# Shaping a minibinder against UPF0235 protein GX581_07540

We begin with an 87-residue minibinder that lays its first strand alongside a strand of the target, with a helix and two more strands supplying the surrounding contacts. The target is UPF0235 protein GX581_07540, from Syntrophomonadaceae. Every structure and binding effect here is a prediction, and nothing has been measured.

Target sequence: MTGHGLNLNEAAGGIRLEVKVQPRSAKNMVNGVQEGRLKLKITSPPVEGEANKMLVDYLSRLLALPKKNISIIKGDTSSHKLLEISGITREDLLSKLGLQ

Starting design: SETERKLEELADKIFDLEKELKKKYPGLEIFALGRNNSKVNILVRFKGRTLIKPFYFDIDDPESIKETVEEIRKSTIEFVEKVKALQ

Co-folded model of the target and the binder:
Amino acid sequence: MTGHGLNLNEAAGGIRLEVKVQPRSAKNMVNGVQEGRLKLKITSPPVEGEANKMLVDYLSRLLALPKKNISIIKGDTSSHKLLEISGITREDLLSKLGLQ
Amino acid sequence: SETERKLEELADKIFDLEKELKKKYPGLEIFALGRNNSKVNILVRFKGRTLIKPFYFDIDDPESIKETVEEIRKSTIEFVEKVKALQ
Repeated sequence: MTGHGLNLNEAAGGIRLEVKVQPRSAKNMVNGVQEGRLKLKITSPPVEGEANKMLVDYLSRLLALPKKNISIIKGDTSSHKLLEISGITREDLLSKLGLQ
Repeated sequence: SETERKLEELADKIFDLEKELKKKYPGLEIFALGRNNSKVNILVRFKGRTLIKPFYFDIDDPESIKETVEEIRKSTIEFVEKVKALQ
């Protein structure tokens, strides 16, 4: 599975990936990959907690996964976050992120 | 940048398309998954079924943008009607 550029790592709790969040956007949207990180546009301002909730809500809908399956492992207050996503295969994850 | 603004306008048109089609197809979801200046992947979900399909365009050609939105519309309607036929 080469060519998409996104770094994915398997861990005991799920698939780990880094994201870069751009707040105050017009709409929530996956916006490609940069430097191994998934770029995400999120509409909320960069107020602690609000952007994180919106990020988890957006990915839950996109991936068809419960919110509890999407965890922010690191970067709660940073635009660069490490996520852990359970209950989805690597292939299905990449497909639903538009990276196949 | 000018390119980013044009990509946002495309995303706005796709959002408007979703809103329009939801009137006829309740529960329809359309996600625009941007990758670069010439390609967007579209994920359509309806009644538990999913379509994921790439669409290509020339960001510097307004007619290409308009045509791409219409291609997305046609593909979405075709998909949704096939799903309905499986009911």

In the middle, binder Gly34 forms backbone hydrogen bonds with target Val30 and Gly32, while binder Phe31 and Leu33 cover a largely hydrophobic patch. The binder's helix makes salt bridges to target Lys27 and Lys41, and its other strands reach the target's C-terminal end. Each step makes replacements in the running best and is compared with it.

## 1. E8D

We start with E8D in the binder's helix, and the calculation strongly disfavors it. Glu8 forms a salt bridge with target Lys41; with aspartate, the binder cannot be placed reliably. The charge is unchanged, so shorter reach may be the difficulty in this starting design, which remains the running best.

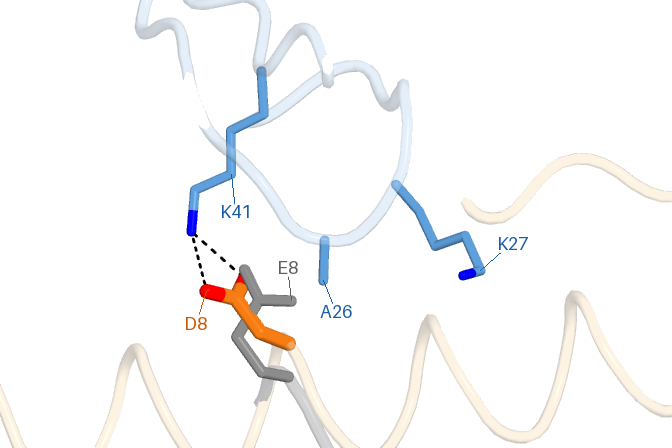
E8D near target Lys27 and Lys41, with the old side chain gray, the new one orange and target residues blue. Dashes in these pictures mark polar contacts in a single prediction; some don't hold up in repeat predictions, and the text doesn't count them.

## 2. G34L

G34L, in the first strand, brings a large predicted gain. Leu34 keeps glycine's backbone bonds and adds side-chain contact with target Asn31. Two neighbors also gain hydrogen bonds to the target's backbone, binder Ala32 to Val30 and binder Arg35 to Gly3. Leucine suits a strand better than flexible glycine, so it plausibly steadies the whole pairing. This becomes the running best.

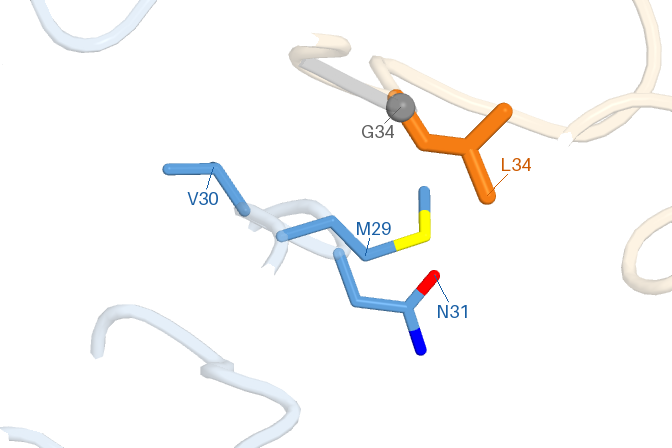
G34L beside target Met29, Val30 and Asn31.

## 3. A11Y/N41T

Together, A11Y in the helix and N41T in the second strand are expected to hurt. Ala11 touches target Lys27 and Met29, whereas the bulkier tyrosine keeps only Met29. Thr41 stays against target Gly98 but loses asparagine's hydrogen bond to its backbone. Either replacement could be responsible, and we keep neither.

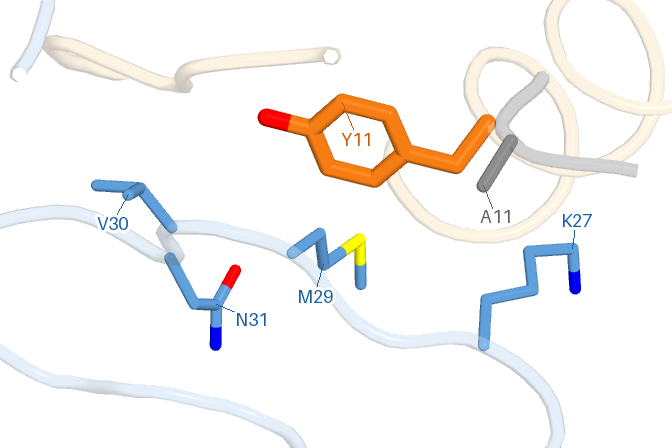
A11Y near target Lys27 and Met29.

## 4. N41Y

N41Y leaves the prediction essentially unchanged. Tyrosine gives up the hydrogen bond to target Gly98 while resting against both Gly98 and Gln100. Perhaps that bond matters little, or the added contact compensates. Asn41 stays.

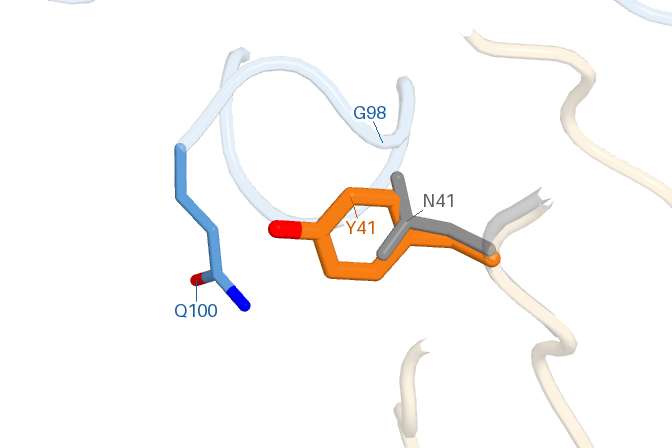
N41Y with target Gly98 and Gln100.

## 5. E29D/F31K

Back on the first strand, E29D/F31K gives a large predicted loss. In the running best, Glu29 pairs with target Arg61, and Phe31 nestles against target Tyr58, Arg61 and Leu62. The variant has no dependable placement and is dropped. Shortening the acid and bringing a positive charge near that arginine could both contribute.

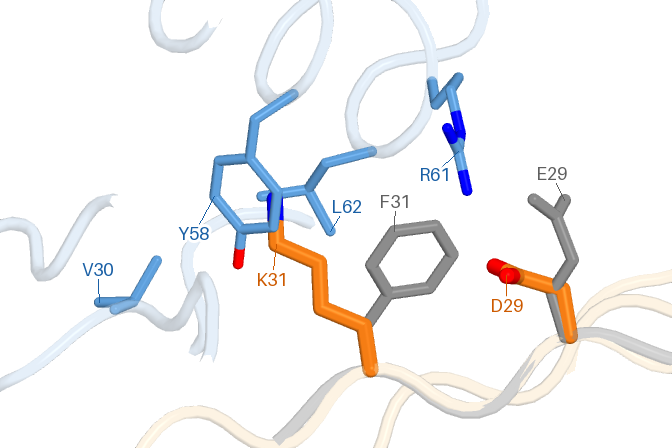
E29D/F31K laid onto the earlier pose, near target Tyr58, Arg61 and Leu62.

## 6. L33E/R35L

The calculation heavily disfavors L33E/R35L. Binder Leu33 sits among target Val30, Leu62, Leu97 and Gly98, while binder Arg35 bonds to target Gly3 and touches Leu99. How the variant would sit is uncertain. A charge in those hydrophobic surroundings is a likely cost, though we cannot separate the two replacements. Both are set aside.

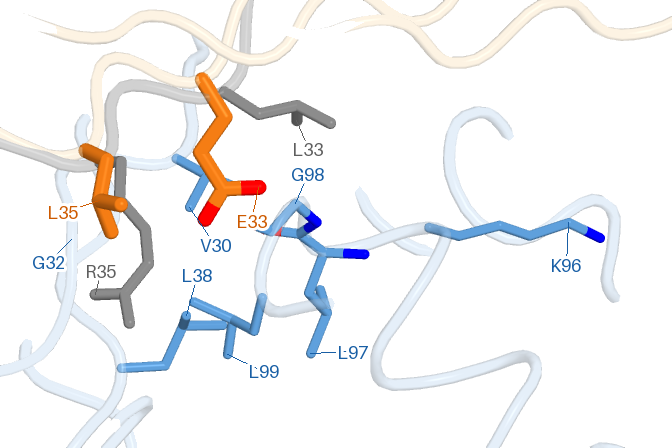
L33E/R35L laid onto the earlier pose, near target Val30, Leu97, Gly98 and Leu99.

## 7. F31I

F31I is expected to hurt badly. Without the ring against target Tyr58, Arg61 and Leu62, no convincing arrangement emerges. Isoleucine is hydrophobic too, which suggests that this site also needs phenylalanine's size or flat shape. We keep Phe31.

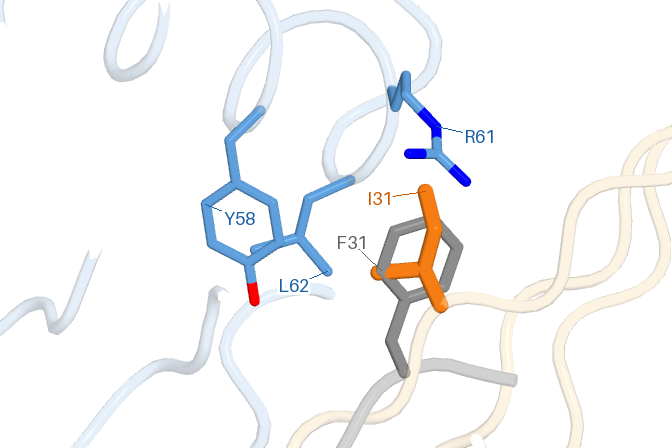
F31I facing target Tyr58, Arg61 and Leu62.

## 8. E8D/R35E

For E8D/R35E, the result is a predicted loss, and the running best stands. Glu35 gives up arginine's contacts with target Gly3 and Leu99, and only grazes Gly32 and Gly98. Notice that binder Asp8 does bridge to target Lys41 here. So aspartate can reach, and perhaps the strand carrying Leu34 makes it easier to tolerate than in step 1. The contacts point toward position 35 without isolating it.

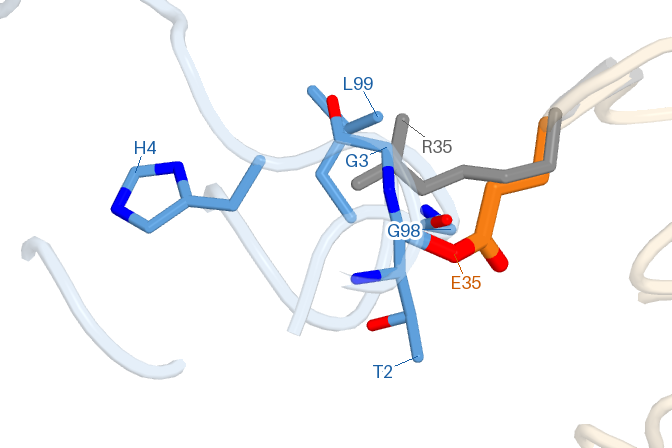
R35E near target Gly3, His4, Gly98 and Leu99.

## 9. F31N

F31N is strongly disfavored by the calculation, so it is discarded. The modelled complex is too uncertain to show new contacts, but a small polar amide is presumably a poor substitute for a ring covering target Tyr58, Arg61 and Leu62.

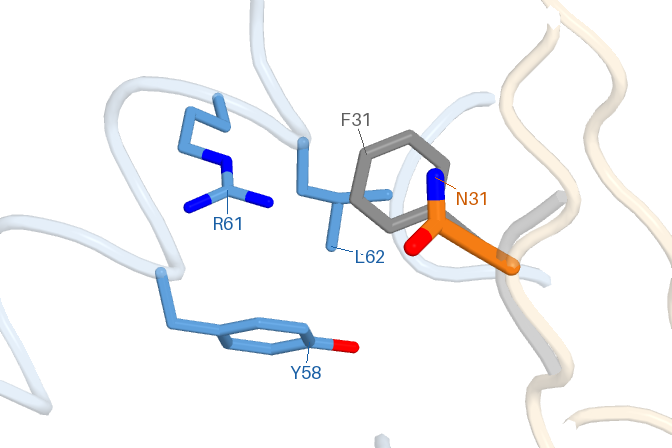
F31N laid onto the earlier pose, beside target Tyr58, Arg61 and Leu62.

## 10. R45Y

On the second strand, R45Y produces a large predicted loss. Arg45 lies near the like charge of target Lys96, but it also hydrogen-bonds to the backbone of target Arg61 and Leu62. With tyrosine, the binder finds no trustworthy position. Those bonds apparently outweigh any repulsion, and the arginine stays.

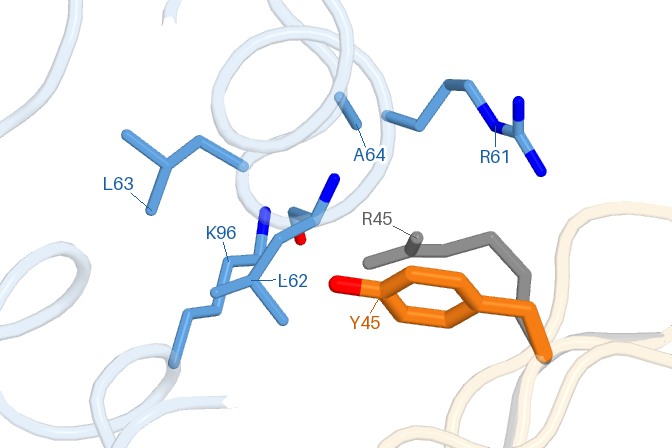
R45Y laid onto the earlier pose, near target Arg61, Leu62 and Lys96.

## 11. F31Y/L33I

F31Y/L33I is expected to hurt severely. One replacement adds a hydroxyl to the ring beside target Tyr58, and the other moves a branch point beside target Val30. These are modest chemical changes, yet no reliable complex results, suggesting a tight fit at one or both sites. Neither is carried forward.

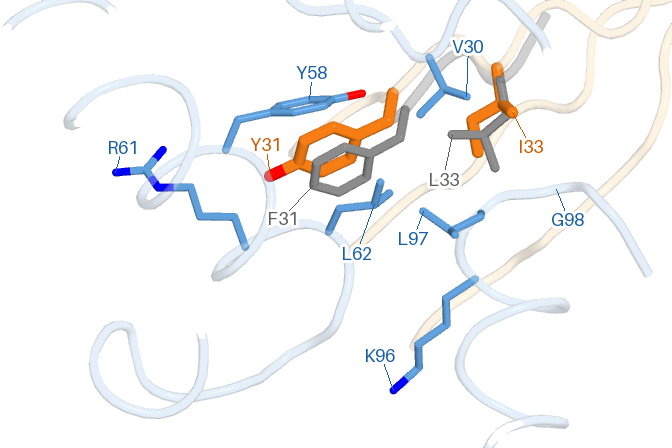
F31Y/L33I with target Val30, Tyr58, Arg61, Leu62 and Leu97.

## 12. R35H

The calculation disfavors R35H. Histidine trades the backbone bond at target Gly3 for one at Leu97, and touches target Gly32, Gly98 and Leu99. Meanwhile, binder Leu34 shifts from target Asn31 to Met29, and binder Ile52 leaves target Ser95. This mixed exchange does not clearly explain the result. Arg35 remains.

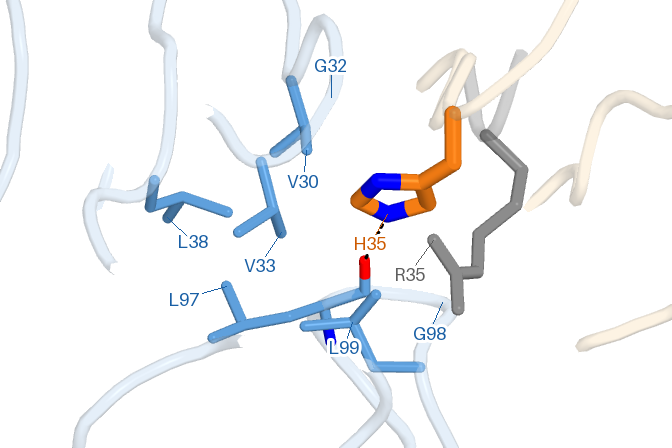
R35H among target Gly32, Leu97, Gly98 and Leu99.

## 13. A32I/I52L

A32I/I52L, in the first and third strands, is favored by the calculation. Ile32 keeps the backbone bond to target Val30 and adds contact with target Met29, which binder Leu34 now touches too. Leu52 retains target Ser95 but loses Lys96. Better coverage of the methionine is a plausible reason, although the credit belongs to the pair. Both enter the running best.

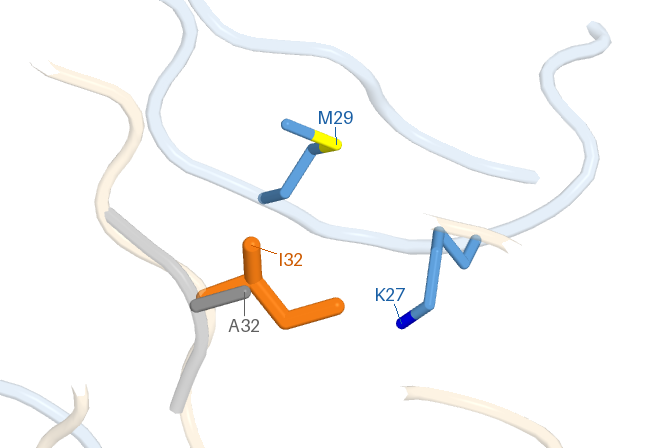
A32I near target Lys27 and Met29.

## 14. I32V/L34I

I32V/L34I makes no appreciable predicted difference. Both positions keep their backbone bonds and their contact with target Met29, and Ile34 still meets target Asn31. Binder Phe15 also reaches the methionine. These sites seem to accept more than one branched hydrophobic residue. We stay with Ile32 and Leu34.

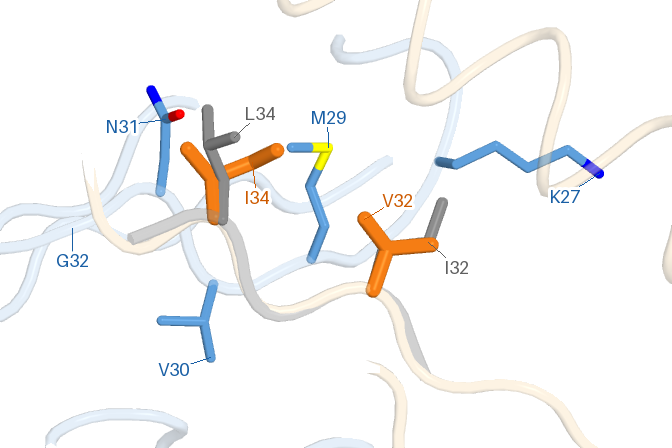
I32V/L34I along target Met29, Val30, Asn31 and Gly32.

## 15. L33I

On its own, L33I is a large predicted loss. Isoleucine holds on to target Val30 and Leu97 but loses Leu62 and Gly98, probably because branching nearer the backbone stops it spanning the patch. This replacement might suffice to explain step 11, leaving the effect of binder Tyr31 unresolved. Leu33 is retained.

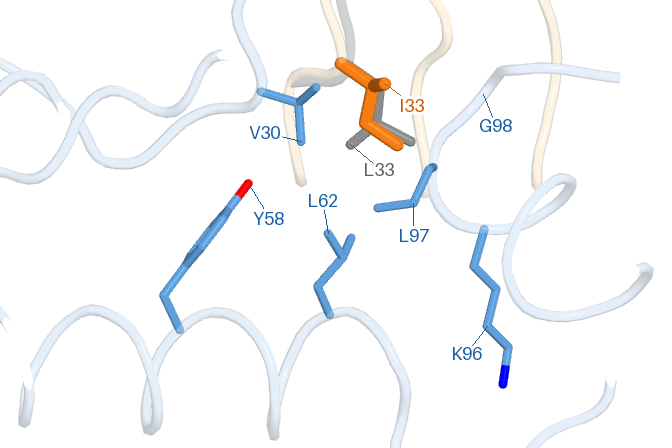
L33I among target Val30, Leu62, Leu97 and Gly98.

## 16. F15Q

With F15Q in the helix, the prediction is about level. Like phenylalanine, glutamine lies against target Lys27, and it adds a hydrogen bond to the backbone of target Ala26. Binder Glu18 also gains a salt bridge to that lysine. The extra polar contacts may merely repay the cost of displacing water, and Phe15 stays.

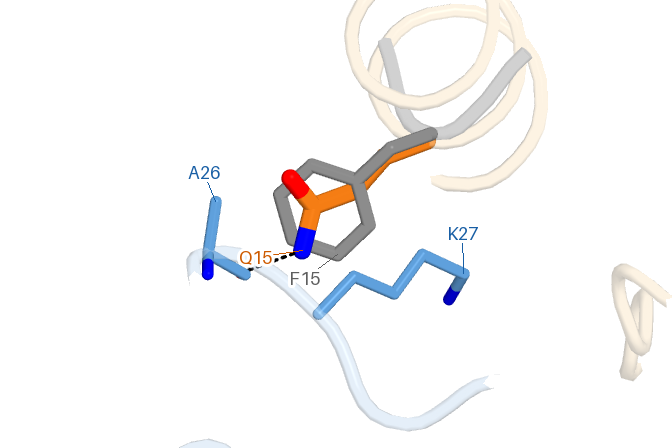
F15Q beside target Ala26 and Lys27.

## What this target wants

The best design overall comes from step 13 and carries A32I/G34L/I52L. It is a large predicted gain over the start, and its interface is modelled with confidence.

Final design: SETERKLEELADKIFDLEKELKKKYPGLEIFILLRNNSKVNILVRFKGRTLLKPFYFDIDDPESIKETVEEIRKSTIEFVEKVKALQ

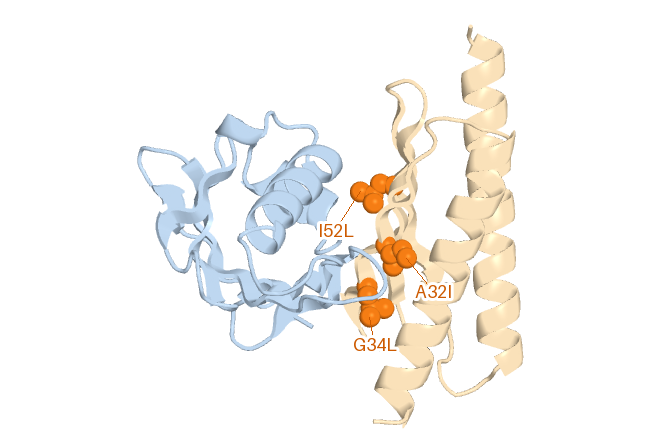
The final complex, with the target pale blue, the binder pale orange and the side chains of A32I/G34L/I52L as orange spheres.

The predictions favor a binder strand paired with the backbone of target Val30 and Gly32, with branched hydrophobic side chains at binder positions 32 and 34 covering target Met29 and Asn31. The strand's other face is more selective. There they favor binder Phe31 against target Tyr58, Arg61 and Leu62, and binder Leu33 spanning target Val30, Leu62 and Leu97.

Around that center, they favor keeping the binder's Arg45 for its bonds to the target backbone, its Arg35 near target Leu99, and its Glu8 opposite target Lys41. Binder positions 15 and 41 allow some variety. On this evidence, avoid glycine at binder position 34, smaller or polar substitutes for the ring at 31, tyrosine at 45, and even as close a relative as isoleucine at 33.